Side-chain changes in an antibody Fv against NusA

The target is the probable transcription termination protein NusA from Halococcus morrhuae: MRVTLSDTALRHIALFEDVTGASAVDCLVDDDRVCFLVATGEMSDAIGPDGTTVEQVEERLDKRVSLVENADTAELFVANALAPAVVHNVTISENASTVAYAEVDRADTGVAIGRDGETIETARRLAERQFDIDDIELA

The starting Fv, with its heavy (H:) and light (L:) chains each numbered sequentially, is: VH: EVQLVQSGAEVKKPGSSVKVSCKASGYTFSRYNIGWVRQAPGQGLEWMGYIFPSLGRTLYAQKFQGRVTITADESTTTAYMELSGLTSDDTAVYYCAREYYGSGFDYWGQGTTVTVSS VL: EIVLTQSPDFQSVTPKEKVTITCRASQRIGSYLHWYQQKPDQPPKLLIQYAQKSISGVPSRFSGSGSGTDFTLTINGLEAEDAGTYYCQQMYETPYTFGPGTKVDIK

Computed backbone of the complex, before any changes:
Amino acid sequence: MRVTLSDTALRHIALFEDVTGASAVDCLVDDDRVCFLVATGEMSDAIGPDGTTVEQVEERLDKRVSLVENADTAELFVANALAPAVVHNVTISENASTVAYAEVDRADTGVAIGRDGETIETARRLAERQFDIDDIELA
Amino acid sequence: EVQLVQSGAEVKKPGSSVKVSCKASGYTFSRYNIGWVRQAPGQGLEWMGYIFPSLGRTLYAQKFQGRVTITADESTTTAYMELSGLTSDDTAVYYCAREYYGSGFDYWGQGTTVTVSS
Amino acid sequence: EIVLTQSPDFQSVTPKEKVTITCRASQRIGSYLHWYQQKPDQPPKLLIQYAQKSISGVPSRFSGSGSGTDFTLTINGLEAEDAGTYYCQQMYETPYTFGPGTKVDIK
Repeated sequence: MRVTLSDTALRHIALFEDVTGASAVDCLVDDDRVCFLVATGEMSDAIGPDGTTVEQVEERLDKRVSLVENADTAELFVANALAPAVVHNVTISENASTVAYAEVDRADTGVAIGRDGETIETARRLAERQFDIDDIELA
Repeated sequence: EVQLVQSGAEVKKPGSSVKVSCKASGYTFSRYNIGWVRQAPGQGLEWMGYIFPSLGRTLYAQKFQGRVTITADESTTTAYMELSGLTSDDTAVYYCAREYYGSGFDYWGQGTTVTVSS
Repeated sequence: EIVLTQSPDFQSVTPKEKVTITCRASQRIGSYLHWYQQKPDQPPKLLIQYAQKSISGVPSRFSGSGSGTDFTLTINGLEAEDAGTYYCQQMYETPYTFGPGTKVDIK
């Protein structure tokens, strides 16, 4: 899926890749945080031992960092974007709009939403950019 | 070995234009930005803009917007900077330099002296 | 536009002594701060990348520290060949601005 990256996103990706050795395919930049969409299979490199590598990225950017693992399918992508919440199933509905219905474990609804809705909003932004998904609904 | 080799010194009259070339070698030209930085006699460094050669994407410092044009030719691995409407305030050494998305200018050309005098 | 200031403007330093140069940014720039050395009639040379990262081929006496708005370049044991002008530069956002420079002479 093609996305347009801002100059700021490209600079943050370059720093991320320099520190971690992992690749990022997308980057969401906000005032106080950055989210990297990490290439499939590279999350361990991005996180590092006991999270020390991603903490170094946070220090260098002077922003909080979150990571989402990329996926080849919309269903797996949505599940990855809601991690660490347990997602049992994702169904894509294509009517007037495209909506992903994520069946999240009841114990993990709060985790899937995240603090101030940060996790679900980040998931929605990435899913729209990568898969043209208009919304994510928790079921 | 990474090298950036610039065209020779130029003497120009006010109101004219100058075009400086920057020939790159020793690396994959399309993967790096080429930035342009100038330095007036006895003064500090002033960033002018950059180009990402594979896309032709440019960004210019506002001070030079409308007067500067930065281009690149992938087939010759050469970047160009053209500055129009020259005044004596444009007398400076002009450098090209390579950088990877905010990583710093790791290789510089030798500089091209442009003198604007009537 | 992000303004960088440097201190001092000029230092005359005895060989083998420590040089400290500071750079202050007008806003937070994370670690997007680079240091360059420029000798007379030469282009600048990158010394320190991302505030603290050493560059291959640069002597270990050069080190950088800081993040956010306050940054320091340190030369631990000045050598005669280190005379020149030192610039900080931010690449957090365009236009990529430079500090005004710090001239270091050998006493």

Every structure and every effect on binding here is computed rather than measured.

The first mutant is H:Leu59Lys, in CDR-H2, and the predicted effect on binding is essentially no change. The starting design has no reliable pose, so there are no leucine contacts to compare. The lysine lies against target Asp7 and forms a salt bridge with it, but that brings no clear benefit, and the start remains the incumbent.

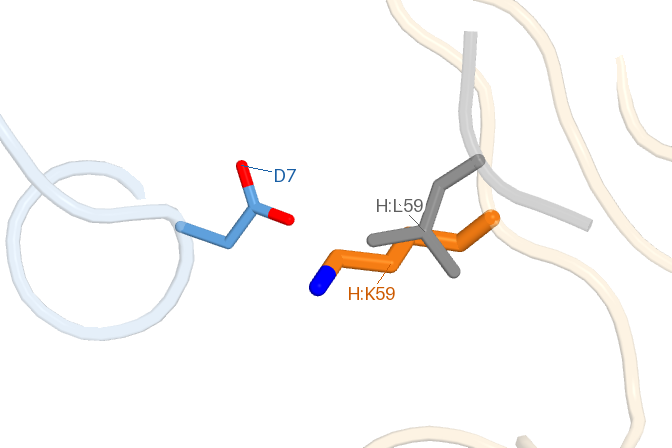
H:Leu59Lys beside target Asp7, with the old side chain in gray, the new one in orange and the target in blue. In every panel, a dashed line is a polar contact in that particular model; the discussion ignores those that don't recur across predictions.

With H:Leu59Arg instead, the Fv is predicted to bind more strongly. Arginine also forms a salt bridge with target Asp7. Since lysine does too, charge alone cannot explain the gain; arginine's longer reach and flat guanidinium group may meet the carboxylate better. This mutant becomes the incumbent.

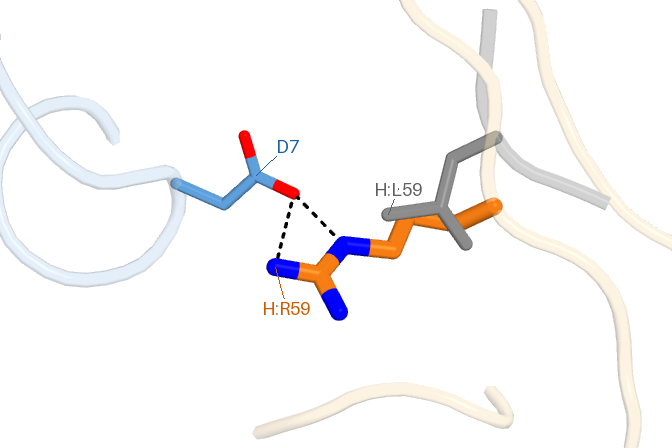
H:Leu59Arg beside target Asp7.

For H:Tyr100His, in CDR-H3, predicted affinity is far lower than the incumbent's. The tyrosine rests on Ala14 in a target helix, whereas the histidine mutant cannot be placed with confidence. A smaller, more polar ring probably covers the alanine's methyl group poorly. The tyrosine stays.

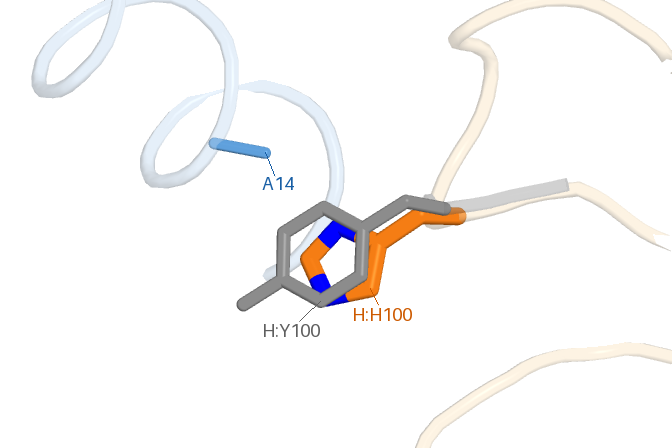
H:Tyr100His with target Ala14.

L:Thr94Glu, in CDR-L3, performs far worse than the incumbent in the prediction. The threonine has no consistent target contact and the mutant has no dependable pose, so contacts do not explain the result. One possibility is that the added negative charge is unwelcome near target Asp7. The change is dropped.

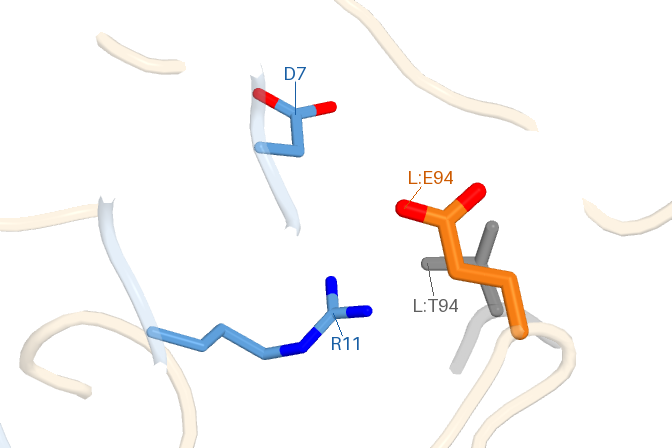
L:Thr94Glu with target Asp7 and Arg11.

The computed call for L:Arg28Val, in CDR-L1, is a large loss. The arginine lies against Asp62 in a target loop and pairs with its charge. Valine is short and neutral, and with it the binding mode becomes uncertain. Losing the salt bridge is the likely cause, and the arginine is kept.

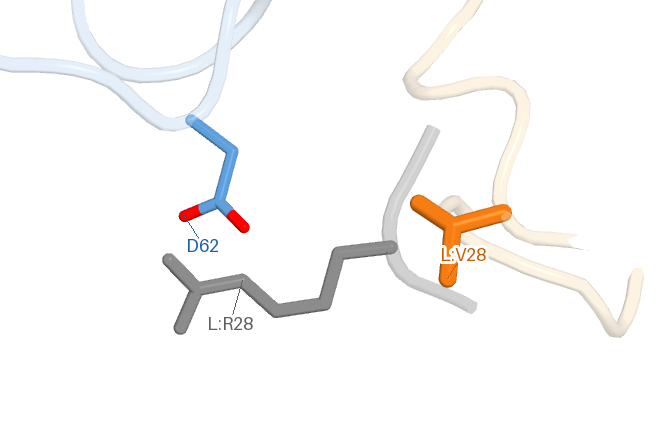
L:Arg28Val with target Asp62.

If the incumbent takes H:Gly102Gln, in CDR-H3, it is expected to bind far less strongly. The glycine only grazes target Arg11, yet no convincing pose survives its replacement. There may be no room for a side chain, or the loop may need a backbone shape that glycine adopts easily. Glycine stays.

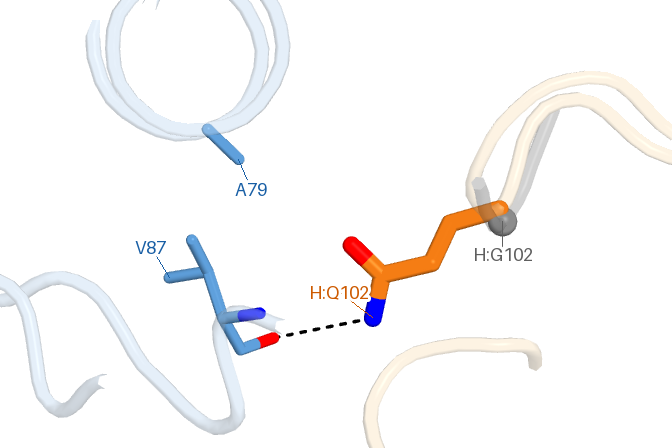
H:Gly102Gln, with the old binder laid onto the new pose and target Ala79 and Val87 drawn.

The double mutant H:Phe52Ile/L:Gln49Lys has far higher predicted affinity than the incumbent. Neither original residue holds a steady contact with the target. Now the isoleucine in CDR-H2 brushes target Asp7 and Leu10, while the lysine, a framework residue, forms a salt bridge with target Asp18. Elsewhere, H:Arg57 gains a hydrogen bond to the backbone of target Leu5, H:Arg59 settles against target Asp7, and L:Tyr50 against target Asp18.

Plausibly the lysine anchors one end of the target helix while the smaller isoleucine lets CDR-H2 close in on the other. The changes arrive together, so neither can claim the credit, and both are carried forward.

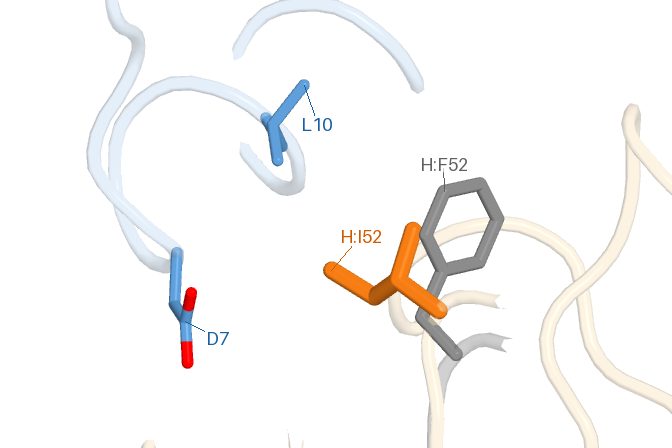
The H:Phe52Ile change with target Asp7 and Leu10.

L:Lys49Gln/L:Gln52Trp is modelled as performing far worse than this new incumbent. The reversion removes the charge that pairs with target Asp18, and a bulky tryptophan replaces a CDR-L2 glutamine that just reaches target Arg60. The mutant has no trustworthy pose. Either change could be responsible, and neither is kept.

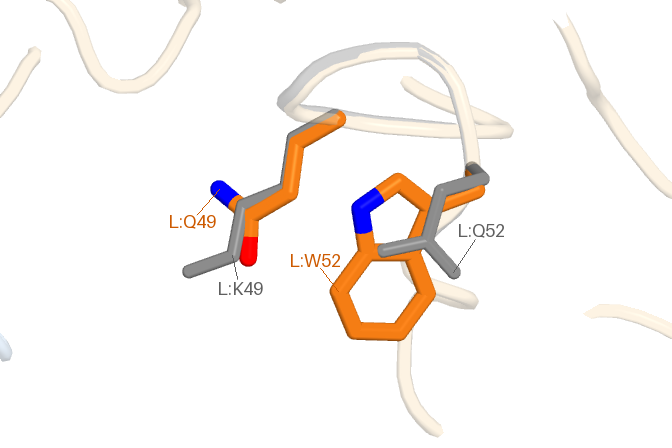
L:Lys49Gln/L:Gln52Trp, with the old binder laid onto the new pose.

For H:Ile52Val/L:Lys49Gln, the computed call is a large loss. Valine gives up the isoleucine's light contact with target Asp7 and Leu10, and glutamine gives up the salt bridge to target Asp18. H:Arg57 loses its hydrogen bond to target Leu5, and packing is lost between H:Arg59 and target Asp7 and between L:Tyr96 and target Arg11, although H:Tyr101 now meets that arginine. Both mutants that revert L:Lys49 fare badly, which suggests its salt bridge matters, but each carries a second change. The incumbent stands.

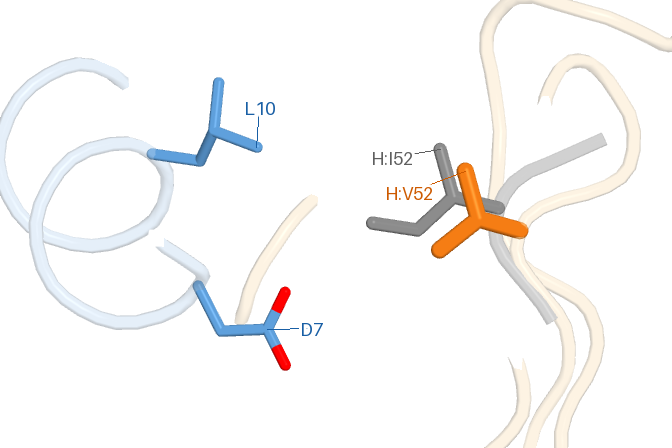
The H:Ile52Val change with target Asp7 and Leu10.

With L:Gly30Asn, in CDR-L1, the prediction is that the Fv probably binds less strongly. Glycine skims target Arg60, Leu61 and Asp62, while asparagine presses on Leu61 and hydrogen bonds to its backbone. New hydrogen bonds also join H:Tyr100 to target Glu17 and L:Ser31 to the backbone of target Arg60. In exchange, H:Tyr50 loses its hydrogen bond to target Asp7, H:Arg59 its packing there, and L:Tyr32 its bond to the backbone of target His12. The added side chain may shift the Fv toward one patch at the expense of another. Glycine is retained.

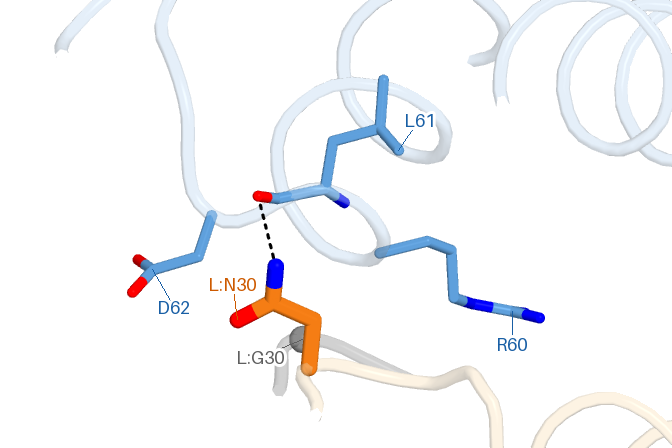
L:Gly30Asn with target Arg60, Leu61 and Asp62.

For L:Met91Ser, in CDR-L3, predicted affinity is far higher than the incumbent's. Both residues hydrogen bond to target Arg11 through their backbone, so the direct contact does not explain it. H:Tyr50 gains a hydrogen bond to that arginine as L:Tyr96 loses one, and L:Lys53 stops packing against target Asp18. Perhaps the smaller side chain lets its neighbours fit better around target Arg11. The serine joins the incumbent.

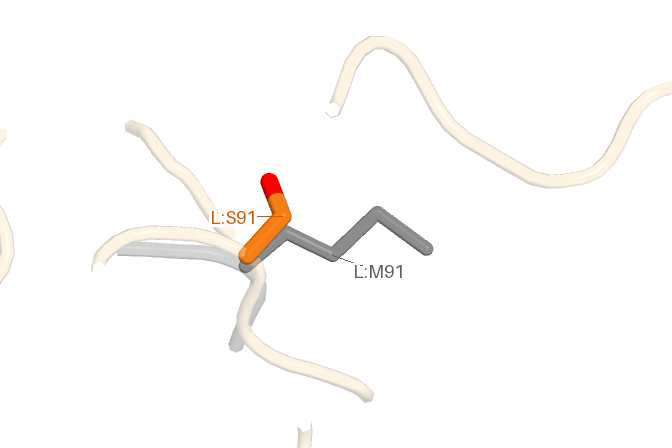
A close-up of L:Met91Ser.

L:Tyr96Glu, also in CDR-L3, is predicted to perform slightly worse than the incumbent. The tyrosine's packing against target Arg11 gives way to a salt bridge. L:Tyr92 loses its backbone hydrogen bond to the same arginine, while L:Lys53 regains its packing on target Asp18. The charge pair apparently does not quite repay the lost ring and the cost of stripping water from a carboxylate. Tyrosine stays.

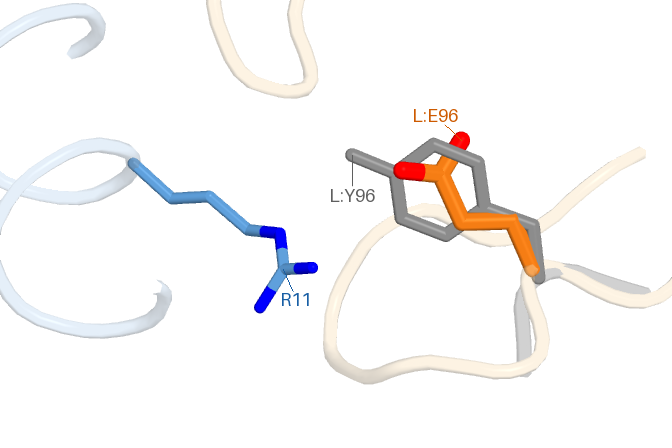
L:Tyr96Glu with target Arg11.

The computed call for L:Tyr32Ile, in CDR-L1, is a loss. The tyrosine nestles among target Arg11, His12, Leu15 and Leu61, hydrogen bonding to the backbone of Arg11 and His12 and to the histidine side chain. Isoleucine keeps only the Leu15 contact, presumably because it lacks both the reach and the hydroxyl. H:Tyr50 also loses its bond to target Arg11. New packing of H:Tyr101 on target Ala14 and L:Lys53 on target Asp18 does not appear to compensate, and the change is dropped.

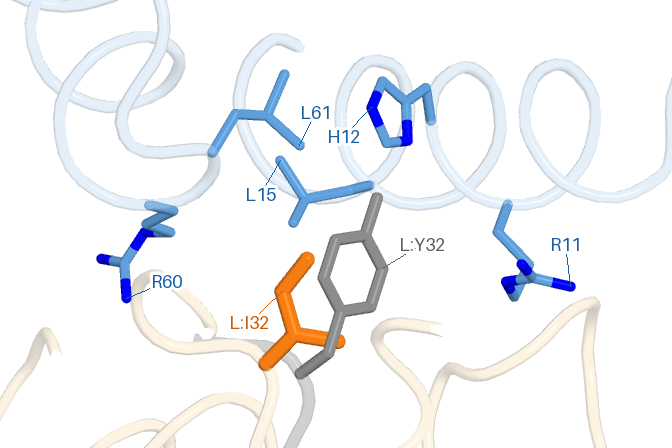
L:Tyr32Ile with target Arg11, His12, Leu15, Arg60 and Leu61.

Given H:Tyr101Met, in CDR-H3, the Fv is expected to bind far less strongly. The tyrosine lies across target Leu10 and Arg11, and with methionine no reliable pose emerges. A flexible chain likely cannot replace the broad, rigid face of the ring. The incumbent is unchanged.

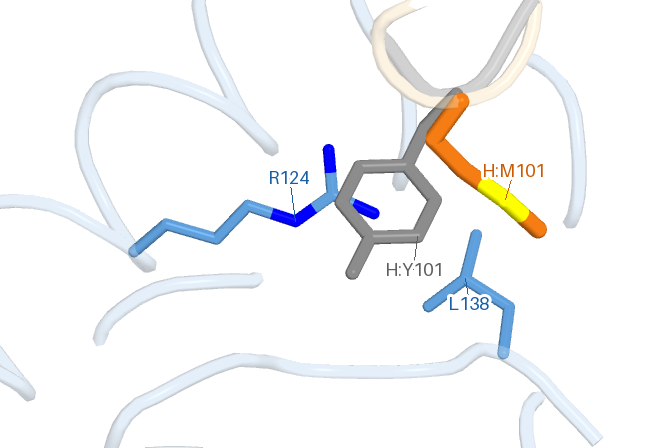
H:Tyr101Met, with the old binder laid onto the new pose and target Arg124 and Leu138 drawn.

The best design overall is H:Phe52Ile/H:Leu59Arg/L:Gln49Lys/L:Met91Ser, which has a confidently modelled interface and is predicted to bind far better than the start: VH: EVQLVQSGAEVKKPGSSVKVSCKASGYTFSRYNIGWVRQAPGQGLEWMGYIIPSLGRTRYAQKFQGRVTITADESTTTAYMELSGLTSDDTAVYYCAREYYGSGFDYWGQGTTVTVSS VL: EIVLTQSPDFQSVTPKEKVTITCRASQRIGSYLHWYQQKPDQPPKLLIKYAQKSISGVPSRFSGSGSGTDFTLTINGLEAEDAGTYYCQQSYETPYTFGPGTKVDIK

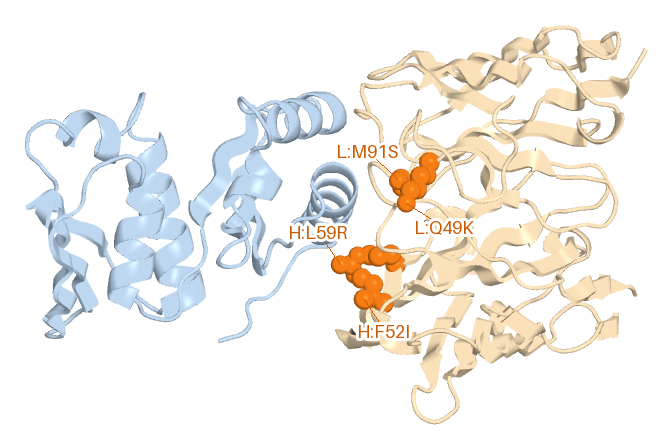
The whole final complex, with the target in pale blue, the binder in pale orange and the side chains that differ from the start as orange spheres.

Against this target, the predictions favor a tyrosine-rich centre flanked by positive charge. H:Arg57 and H:Arg59 pair with target Asp7, L:Lys49 and L:Lys53 with target Asp18, and L:Arg28 with target Asp62, and arginine is preferred over lysine at H:59. Between them, H:Tyr100, H:Tyr101, L:Tyr32 and L:Tyr50 cover the target helix from Leu10 to Asp18. Target Arg11 is a hub, further held by H:Tyr50, the ring of L:Tyr96 and the backbone of L:Ser91 and L:Tyr92.

The predictions also favor serine over methionine at L:91, glycine at H:102 and probably at L:30, and isoleucine at H:52 in combination with L:Lys49. They argue against replacing the contacting tyrosines, removing the flanking positive charges, or putting glutamate at L:94 or, more mildly, at L:96, even though it forms a salt bridge there.